Side-chain swaps in a minibinder against an Arthrobacter SRPBCC domain-containing protein

Target, an SRPBCC domain-containing protein from Arthrobacter: MPLTSVSTADGSLLISWAFSAPAQAVWAGFTDAALLSQWLGRSLECEARTGGTIVVDHSGGYLSRSVITDMDEPRRLATSWEFPEEPESRISIRLGDTEAGAVMDFVHYGLGTLVDSYGPGWITHLVYLEAAVAGAAIPAAQFWPLHSTFETLYTASVAADAVTG

Starting binder: MKKLKNKTIPISKEILEALEKIFDESDGDIVEVIQEFIKFLQNNSKGKYSPIDLLFDMTFVYSLLIKIQAEKQKR

This is the structural model for those sequences.
Amino acid sequence: MPLTSVSTADGSLLISWAFSAPAQAVWAGFTDAALLSQWLGRSLECEARTGGTIVVDHSGGYLSRSVITDMDEPRRLATSWEFPEEPESRISIRLGDTEAGAVMDFVHYGLGTLVDSYGPGWITHLVYLEAAVAGAAIPAAQFWPLHSTFETLYTASVAADAVTG
Amino acid sequence: MKKLKNKTIPISKEILEALEKIFDESDGDIVEVIQEFIKFLQNNSKGKYSPIDLLFDMTFVYSLLIKIQAEKQKR
Repeated sequence: MPLTSVSTADGSLLISWAFSAPAQAVWAGFTDAALLSQWLGRSLECEARTGGTIVVDHSGGYLSRSVITDMDEPRRLATSWEFPEEPESRISIRLGDTEAGAVMDFVHYGLGTLVDSYGPGWITHLVYLEAAVAGAAIPAAQFWPLHSTFETLYTASVAADAVTG
Repeated sequence: MKKLKNKTIPISKEILEALEKIFDESDGDIVEVIQEFIKFLQNNSKGKYSPIDLLFDMTFVYSLLIKIQAEKQKR
């Protein structure tokens, strides 16, 4: 039930996720430096306001840089996404409360040919986010083995879709 | 890829018993449990579990395993 849909369209990655935590708790995962560090990478900057920056060290100085371009807590967050040797892209997050917790629509625009590289990555990170907001953060050392598992399944799914479509 | 939606895969008693055995043999390594369970499903159910179905289901199974591990540690 966590991952409810995944798709790509015109070089954008679209993910829907069902959390058991309420929207405000999920929101803190994107805007609180301590929580960011539990699921995305070590937070170097986290200025949770429009025009603020989020900078995350993904390991060894491999940094992502984002500028918050739209913010309506706890419903909507939009950022730029800048990562070494990639074209600049954009992320849009929409959250809504449900009886069971919250739903998120996550869109990463402008990935172009990188879309299928990012797919397994975001799915793995969102599993980490689910655990972090539940108060049961997963040890960082488990990330790449889990990513490898999801990447295998994702890549096989894309290959099967290409044959039938 | 086109939009792919989550769907529930029927899980037989034999499959549930395999998951429980793999979990009991795990020493708290949830990643190992997931990987071994995928191997079991692929080896014992040819063509029944597509890669996308496994991707959806494993995010759910992973969420359950985290809850189970947390409950065991409280004891």

None of these binders was made or assayed; all structures and binding effects are predictions.

1. The binder received Lys3Arg, Val31Tyr and Met58Val. Lys3, in the N-terminal loop, had touched target Ser7; Val31, in helix 2, target Gln142, Pro145 and Leu146; and Met58, in helix 3, had grazed target Phe150. Predicted affinity was higher, and this design became the incumbent. Tyr31 lay against target Pro139 and Gln142, Val58 packed against target Phe150, and Arg3 made only faint contacts. Better packing may have outweighed the hydrogen bonds lost by binder Asn6 and Gln35, though no swap was isolated.

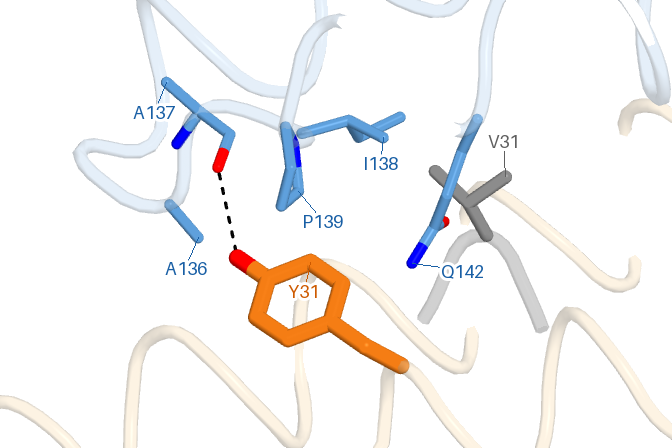
Val31Tyr near target Ile138, Pro139 and Gln142, with the old binder overlaid on the new pose, the old side chain gray, the new one orange and target residues blue. The close-ups each come from a single predicted structure, whose polar contacts are dashed; only those that persist from model to model count as bonds in the text.

2. This trial combined Leu4Lys, Ile9Val and Phe56Pro. In the binder's loop, Leu4 had touched target Val6 and Ile9 had no steady partner; Phe56, in helix 3, had covered target Leu3, Thr4 and Ser5. The variant ranked far worse and was dropped. It could not be placed reliably on the target. Proline removes the aromatic surface and a helical backbone hydrogen bond, making it a plausible but unproven cause.

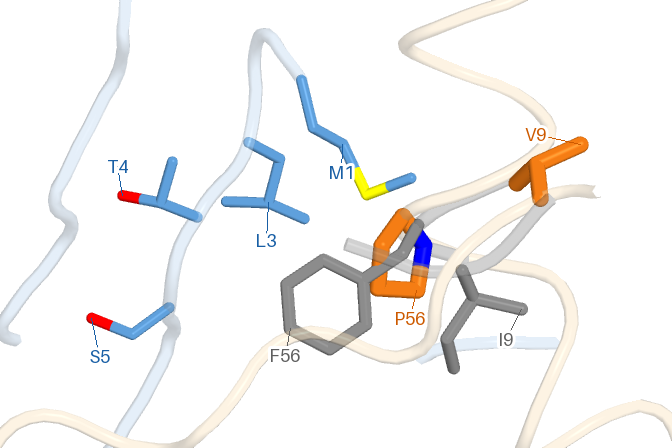
Phe56Pro and Ile9Val, with target Met1, Leu3, Thr4 and Ser5.

3. Ser63His was tried alone. In helix 3, the serine had touched target Pro2 and hydrogen-bonded to target Glu130. The calculation favored the swap, and it was kept. His63 preserved both interactions and also packed against Glu130, suggesting that the ring added surface while still satisfying the carboxylate. Elsewhere, binder Gln35 regained a hydrogen bond to target Thr149, and binder Lys67 lost one to target Ser20.

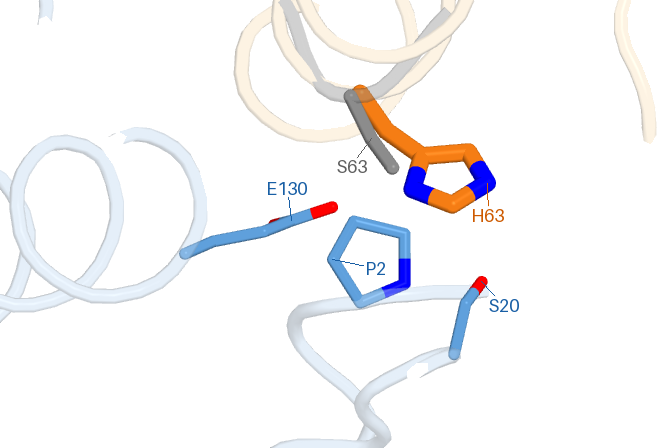
Ser63His, with target Pro2, Ser20 and Glu130.

4. Gln35Asn, Leu55Asn and Thr59Met came together. Gln35, in helix 2, had touched target Pro145 and hydrogen-bonded to target Thr149. In helix 3, Leu55 had sat among target Ile123, Phe150, Leu153 and Tyr154, and Thr59 against target Leu3, Trp17 and Phe150. Predicted affinity was far lower, so the incumbent stayed. No dependable bound arrangement emerged. Burying a polar amide at position 55 was probably costly, although the other swaps may have contributed.

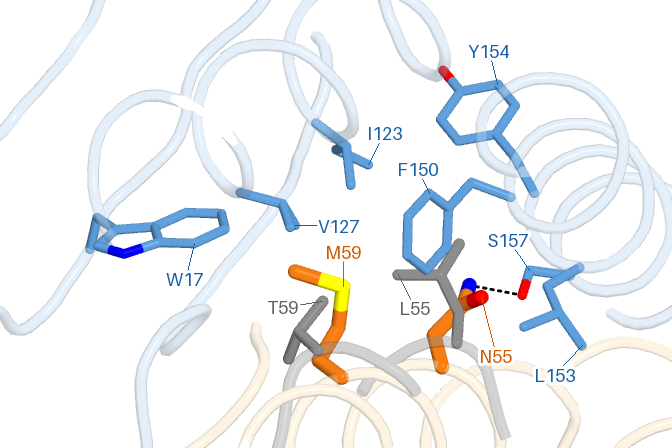
Thr59Met and Leu55Asn, with target Trp17, Ile123, Phe150, Leu153 and Tyr154.

5. The swaps were Tyr31Val, Ala70Met and Gln73Val. Tyr31 had rested on target Ile138, Pro139 and Gln142, while Ala70 and Gln73, late in helix 3, had brushed the target's Ala134 to Ala136 stretch. The combination was strongly disfavored by the calculation and set aside. Its placement was too uncertain to give contacts. Losing the tyrosine ring may have mattered, but the starting binder had docked with Val31, so the other swaps were also suspect.

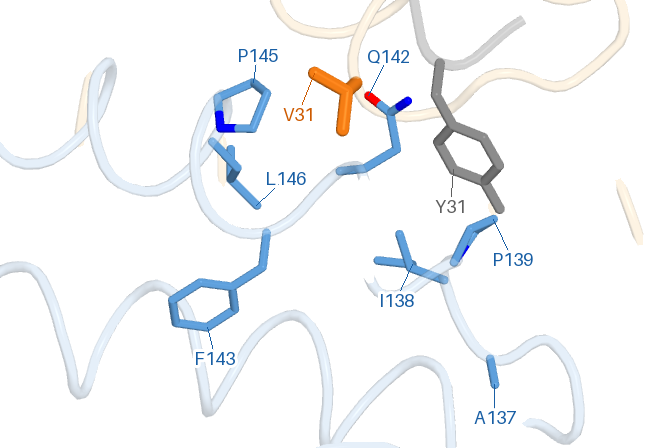
Tyr31Val, with the variant overlaid on the earlier pose, near target Ile138, Pro139, Gln142 and Pro145.

6. Leu4Asn, Gln42Met and Phe60Leu were introduced. Leu4 had grazed target Val6, Gln42 in helix 2 had touched target Leu153, and Phe60 in helix 3 had covered target Met1 and Pro2. The design ranked better and replaced the incumbent. Met42 reached target Thr149, Thr152 and Leu153, Leu60 kept the same partners, and Asn4 made only light contact. Binder Arg3 gained a salt bridge to target Asp161. A flexible nonpolar chain at position 42 may have suited the target helix, but the credit could not be divided.

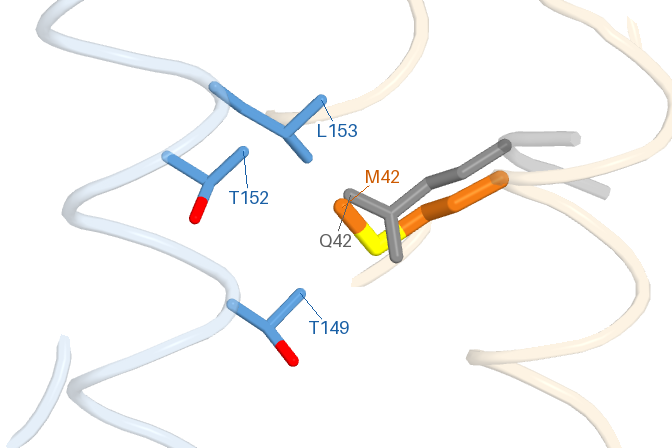
Gln42Met, with target Thr149, Thr152 and Leu153.

7. Next came Lys2Thr, Gln35Gly and His63Glu. Lys2 had touched target Ser7; Gln35 had met target Pro145 and hydrogen-bonded to target Gln142; His63 had engaged target Pro2 and Glu130. Predicted affinity was about unchanged, and the incumbent remained. Thr2 and Gly35 made little or no contact. Glu63 put a negative charge beside target Glu130 but hydrogen-bonded to target Ser20. That bond and new contacts from binder Tyr31 and Glu32 may have offset the repulsion and the losses.

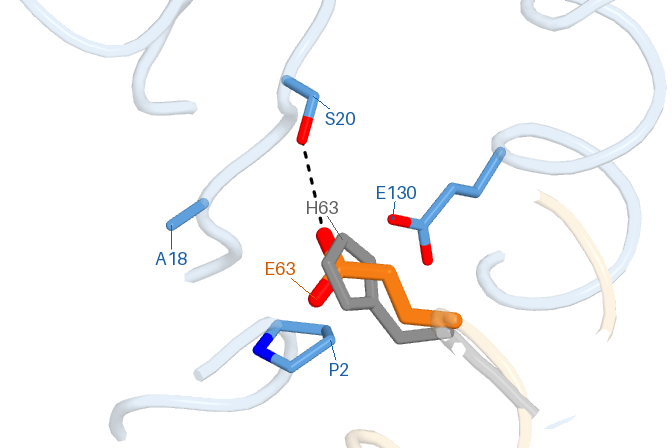
His63Glu, with target Pro2, Ser20 and Glu130.

8. Met1Phe was paired with Ile66Tyr. Binder Met1 had made backbone hydrogen bonds to target Thr8 and touched target Tyr154 and Val158; Ile66, in helix 3, had lain against target Glu130 and Ala131. The pair ranked far worse and was discarded. Phe1 touched target Val6, Ser157, Val158 and Asp161 without those bonds, and Tyr66 kept only target Ala131. The binder's Arg3 salt bridge also disappeared. Either ring may have been too bulky for its site.

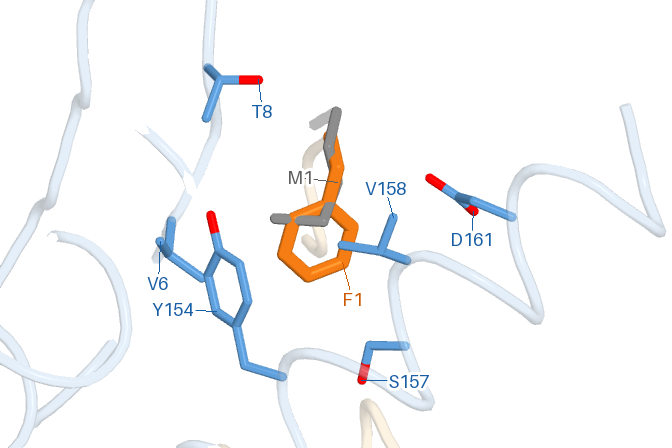
Met1Phe, with target Val6, Thr8, Tyr154 and Val158.

9. This trial applied Lys5Gln, Tyr31Asn and Ala70Gly. Lys5 had brushed target Thr4, and Ala70 target Ala134 and Ala136, whereas Tyr31 had packed against target Ile138, Pro139 and Gln142. The calculation strongly disfavored the set, and none of it was kept. Asn31 sat against target Pro145 and Leu146 instead, Gln5 and Gly70 made little or no contact, and the binder's N-terminal contacts rearranged. Loss of the ring was a likely cost, and glycine may also have loosened helix 3.

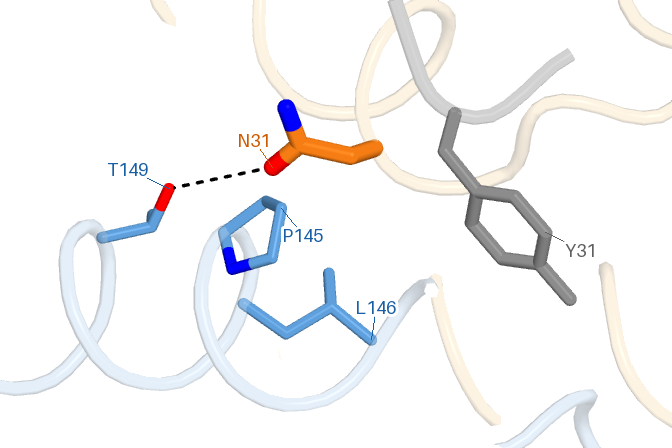
Tyr31Asn, with the old binder overlaid on the new pose, near target Pro145, Leu146 and Thr149.

10. Gln69Tyr was the only swap, at a helix 3 position that had lightly touched target Ala136. Predicted affinity was lower, and the glutamine stayed. Tyr69 packed more fully against that alanine, while distant binder Met1 lost a hydrogen bond to target Thr8. The local contacts did not explain the decline.

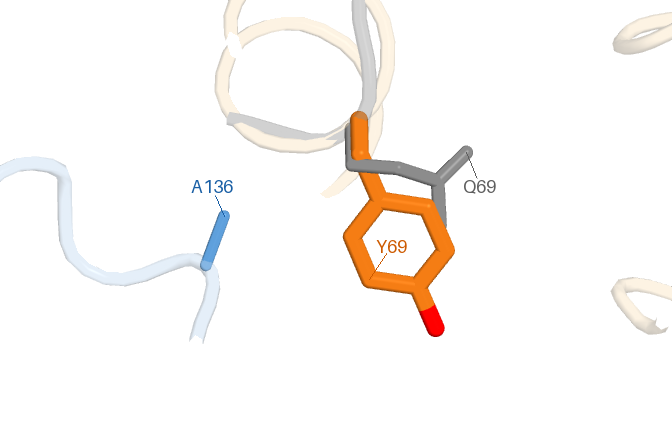
Gln69Tyr, with target Ala136.

11. Arg3Lys, Phe56Asn and His63Asn were combined. Arg3 had made backbone hydrogen bonds to target Ser5 and Val6 and a salt bridge to target Asp161. Phe56 had spanned target Met1 and Leu3 through Val6, and His63 had engaged target Pro2 and Glu130. The variant ranked far worse, leaving the incumbent in place. Lys3 had no lasting contact, Asn56 retained only target Met1, and Asn63 still hydrogen-bonded to target Glu130. Removing the broad nonpolar face at position 56 probably contributed.

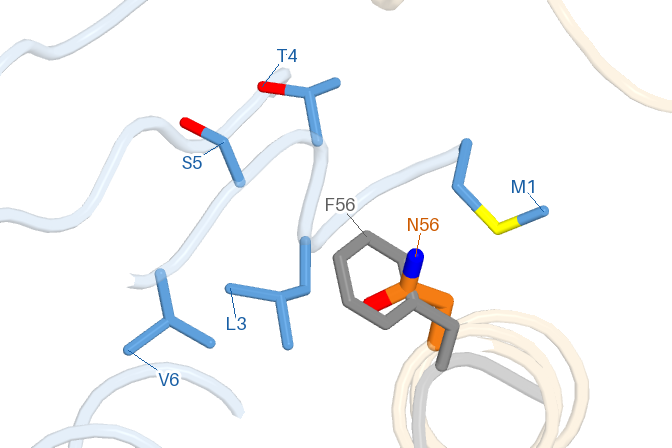
Phe56Asn, with target Met1, Leu3, Thr4, Ser5 and Val6.

12. The binder took Lys5Gln, Phe40Ile and Leu55Ile. Lys5 had grazed target Thr4, Phe40 in helix 2 had no steady target partner, and Leu55 had touched target Ile123, Phe150, Leu153 and Tyr154. The design was disfavored by the calculation and not carried forward. Gln5 gained a backbone hydrogen bond with target Thr4, but Ile55 no longer reached target Ile123. Isoleucine's earlier branching may have fitted less well, or Phe40Ile may have disturbed the binder's own packing.

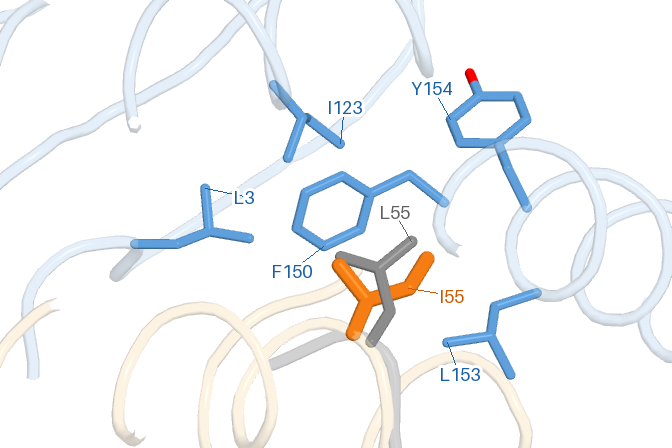
Leu55Ile, with target Ile123, Phe150, Leu153 and Tyr154.

13. Arg3Val was tested by itself. Besides its backbone hydrogen bonds to target Ser5 and Val6, the arginine had packed against that valine and paired with target Asp161. The variant ranked about level, and the incumbent was retained. Val3 kept the backbone bonds but lost the packing and the salt bridge, which suggested that the charge pair added little.

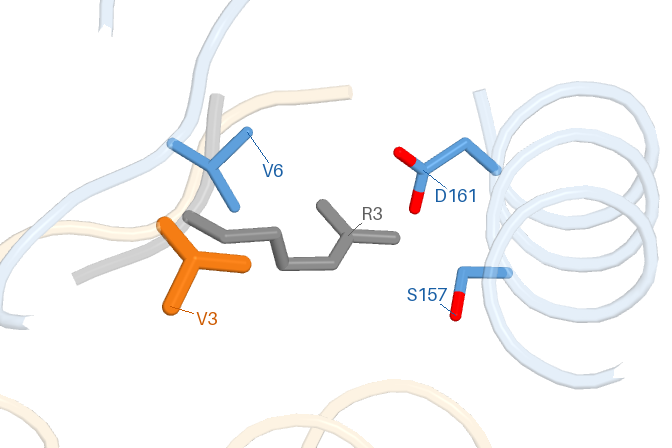
Arg3Val, with target Val6, Ser157 and Asp161.

14. Tyr31Lys, Ile38Met and Ile52Val followed. Tyr31 had covered target Ile138, Pro139 and Gln142, Ile38 in helix 2 had skimmed target Thr149, and Ile52 in helix 3 had touched target Ser157. Predicted affinity came out far lower, and the swaps were dropped. Neither Lys31 nor Met38 held a steady contact, while Val52 stayed on target Ser157 and added a backbone hydrogen bond. This pointed toward helix 2, where lysine was probably a poor substitute for an aromatic ring.

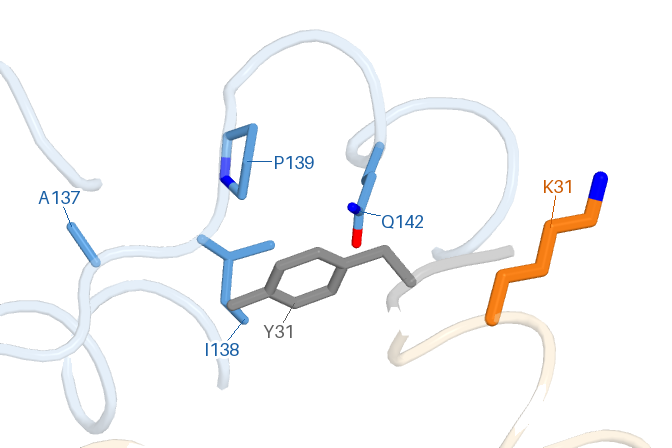
Tyr31Lys, with target Ala137, Ile138, Pro139 and Gln142.

15. This trial joined Met1Gln, Lys2Leu and Gln69Gly. Binder Met1 had hydrogen-bonded to target Thr8 and touched target Tyr154 and Val158, Lys2 had met target Ser7, and Gln69 had grazed target Ala136. The result ranked worse, so the incumbent held. Gln1 and Gly69 made only glancing contacts, and Leu2 lay against target Val6 and Tyr154. The leucine may not have made up for the lost methionine contacts, and glycine may have cost helix stability.

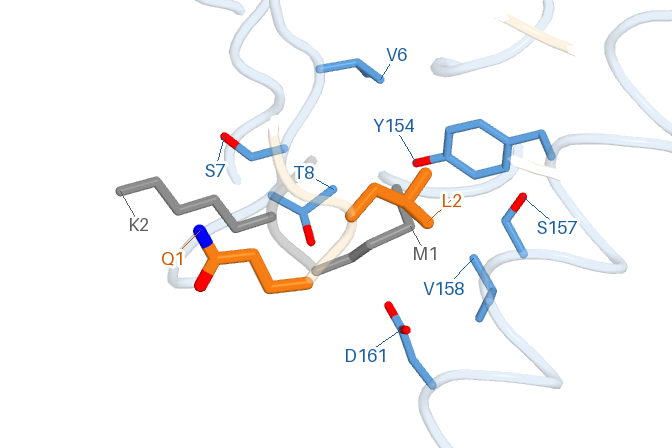
Met1Gln and Lys2Leu, with target Val6, Ser7, Thr8, Tyr154 and Val158.

16. Thr59Ile and Tyr62Ile were made in helix 3. Thr59 had touched target Leu3, Trp17 and Phe150, and Tyr62 target Val127, Ile138 and Leu146. The calculation favored the pair, and both were kept. Ile59 retained the threonine's partners and added target Pro2 and Val127, while Ile62 packed against target Phe150. Binder Gly28 gained a backbone hydrogen bond to target Gln142, and binder Met1 one to target Val6. Removing a hydroxyl probably suited the nonpolar site at position 59, and the smaller residue at 62 may have made room, but neither swap was tested alone.

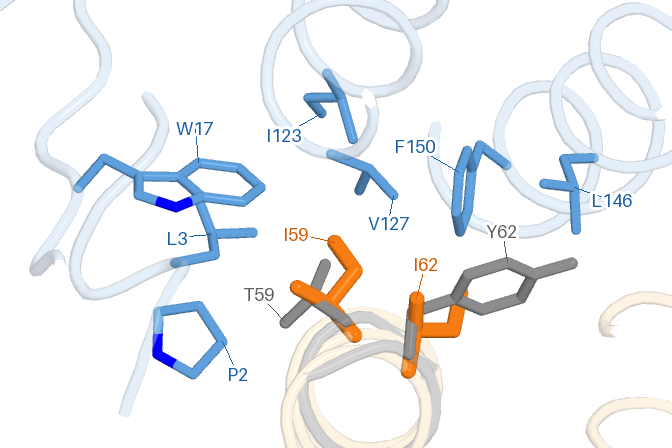
Thr59Ile and Tyr62Ile, with target Leu3, Trp17, Val127, Leu146 and Phe150.

The best design was that of trial 16, which ranked far better than the start and had a confidently predicted interface. It carried Lys3Arg, Leu4Asn, Val31Tyr, Gln42Met, Met58Val, Thr59Ile, Phe60Leu, Tyr62Ile and Ser63His.

Final binder: MKRNKNKTIPISKEILEALEKIFDESDGDIYEVIQEFIKFLMNNSKGKYSPIDLLFDVILVIHLLIKIQAEKQKR

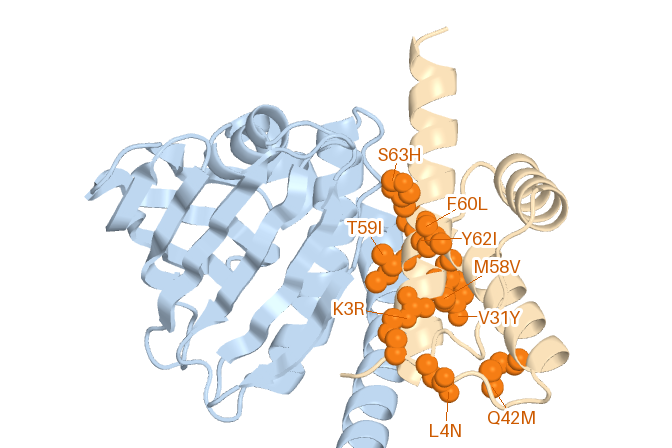
The whole final complex, with the target pale blue, the binder pale orange and side chains that differ from the start as orange spheres.

Against this target, the predictions favored a nonpolar face on binder helix 3. Leu55, Ile59 and Ile62 gathered around target Phe150, while Phe56 and Leu60 covered the target's N-terminal segment. At position 63 they favored histidine, which both packed against and hydrogen-bonded to target Glu130; this was the only gain traced to a single swap. They also favored designs with tyrosine at binder position 31, although its contact finally shifted to target Pro145, and with methionine at position 1, against target Tyr154 and Val158. Binder position 3 did not appear to need a charge.

The calculation disfavored designs with asparagine or isoleucine at binder position 55, proline or asparagine at 56, valine, asparagine or lysine at 31, and phenylalanine or glutamine at 1. Each came with other swaps, so these cautions are inferences. Added bulk late in helix 3 also looked best avoided: tyrosine at 69 lowered predicted affinity on its own, even though it packed more fully against the target.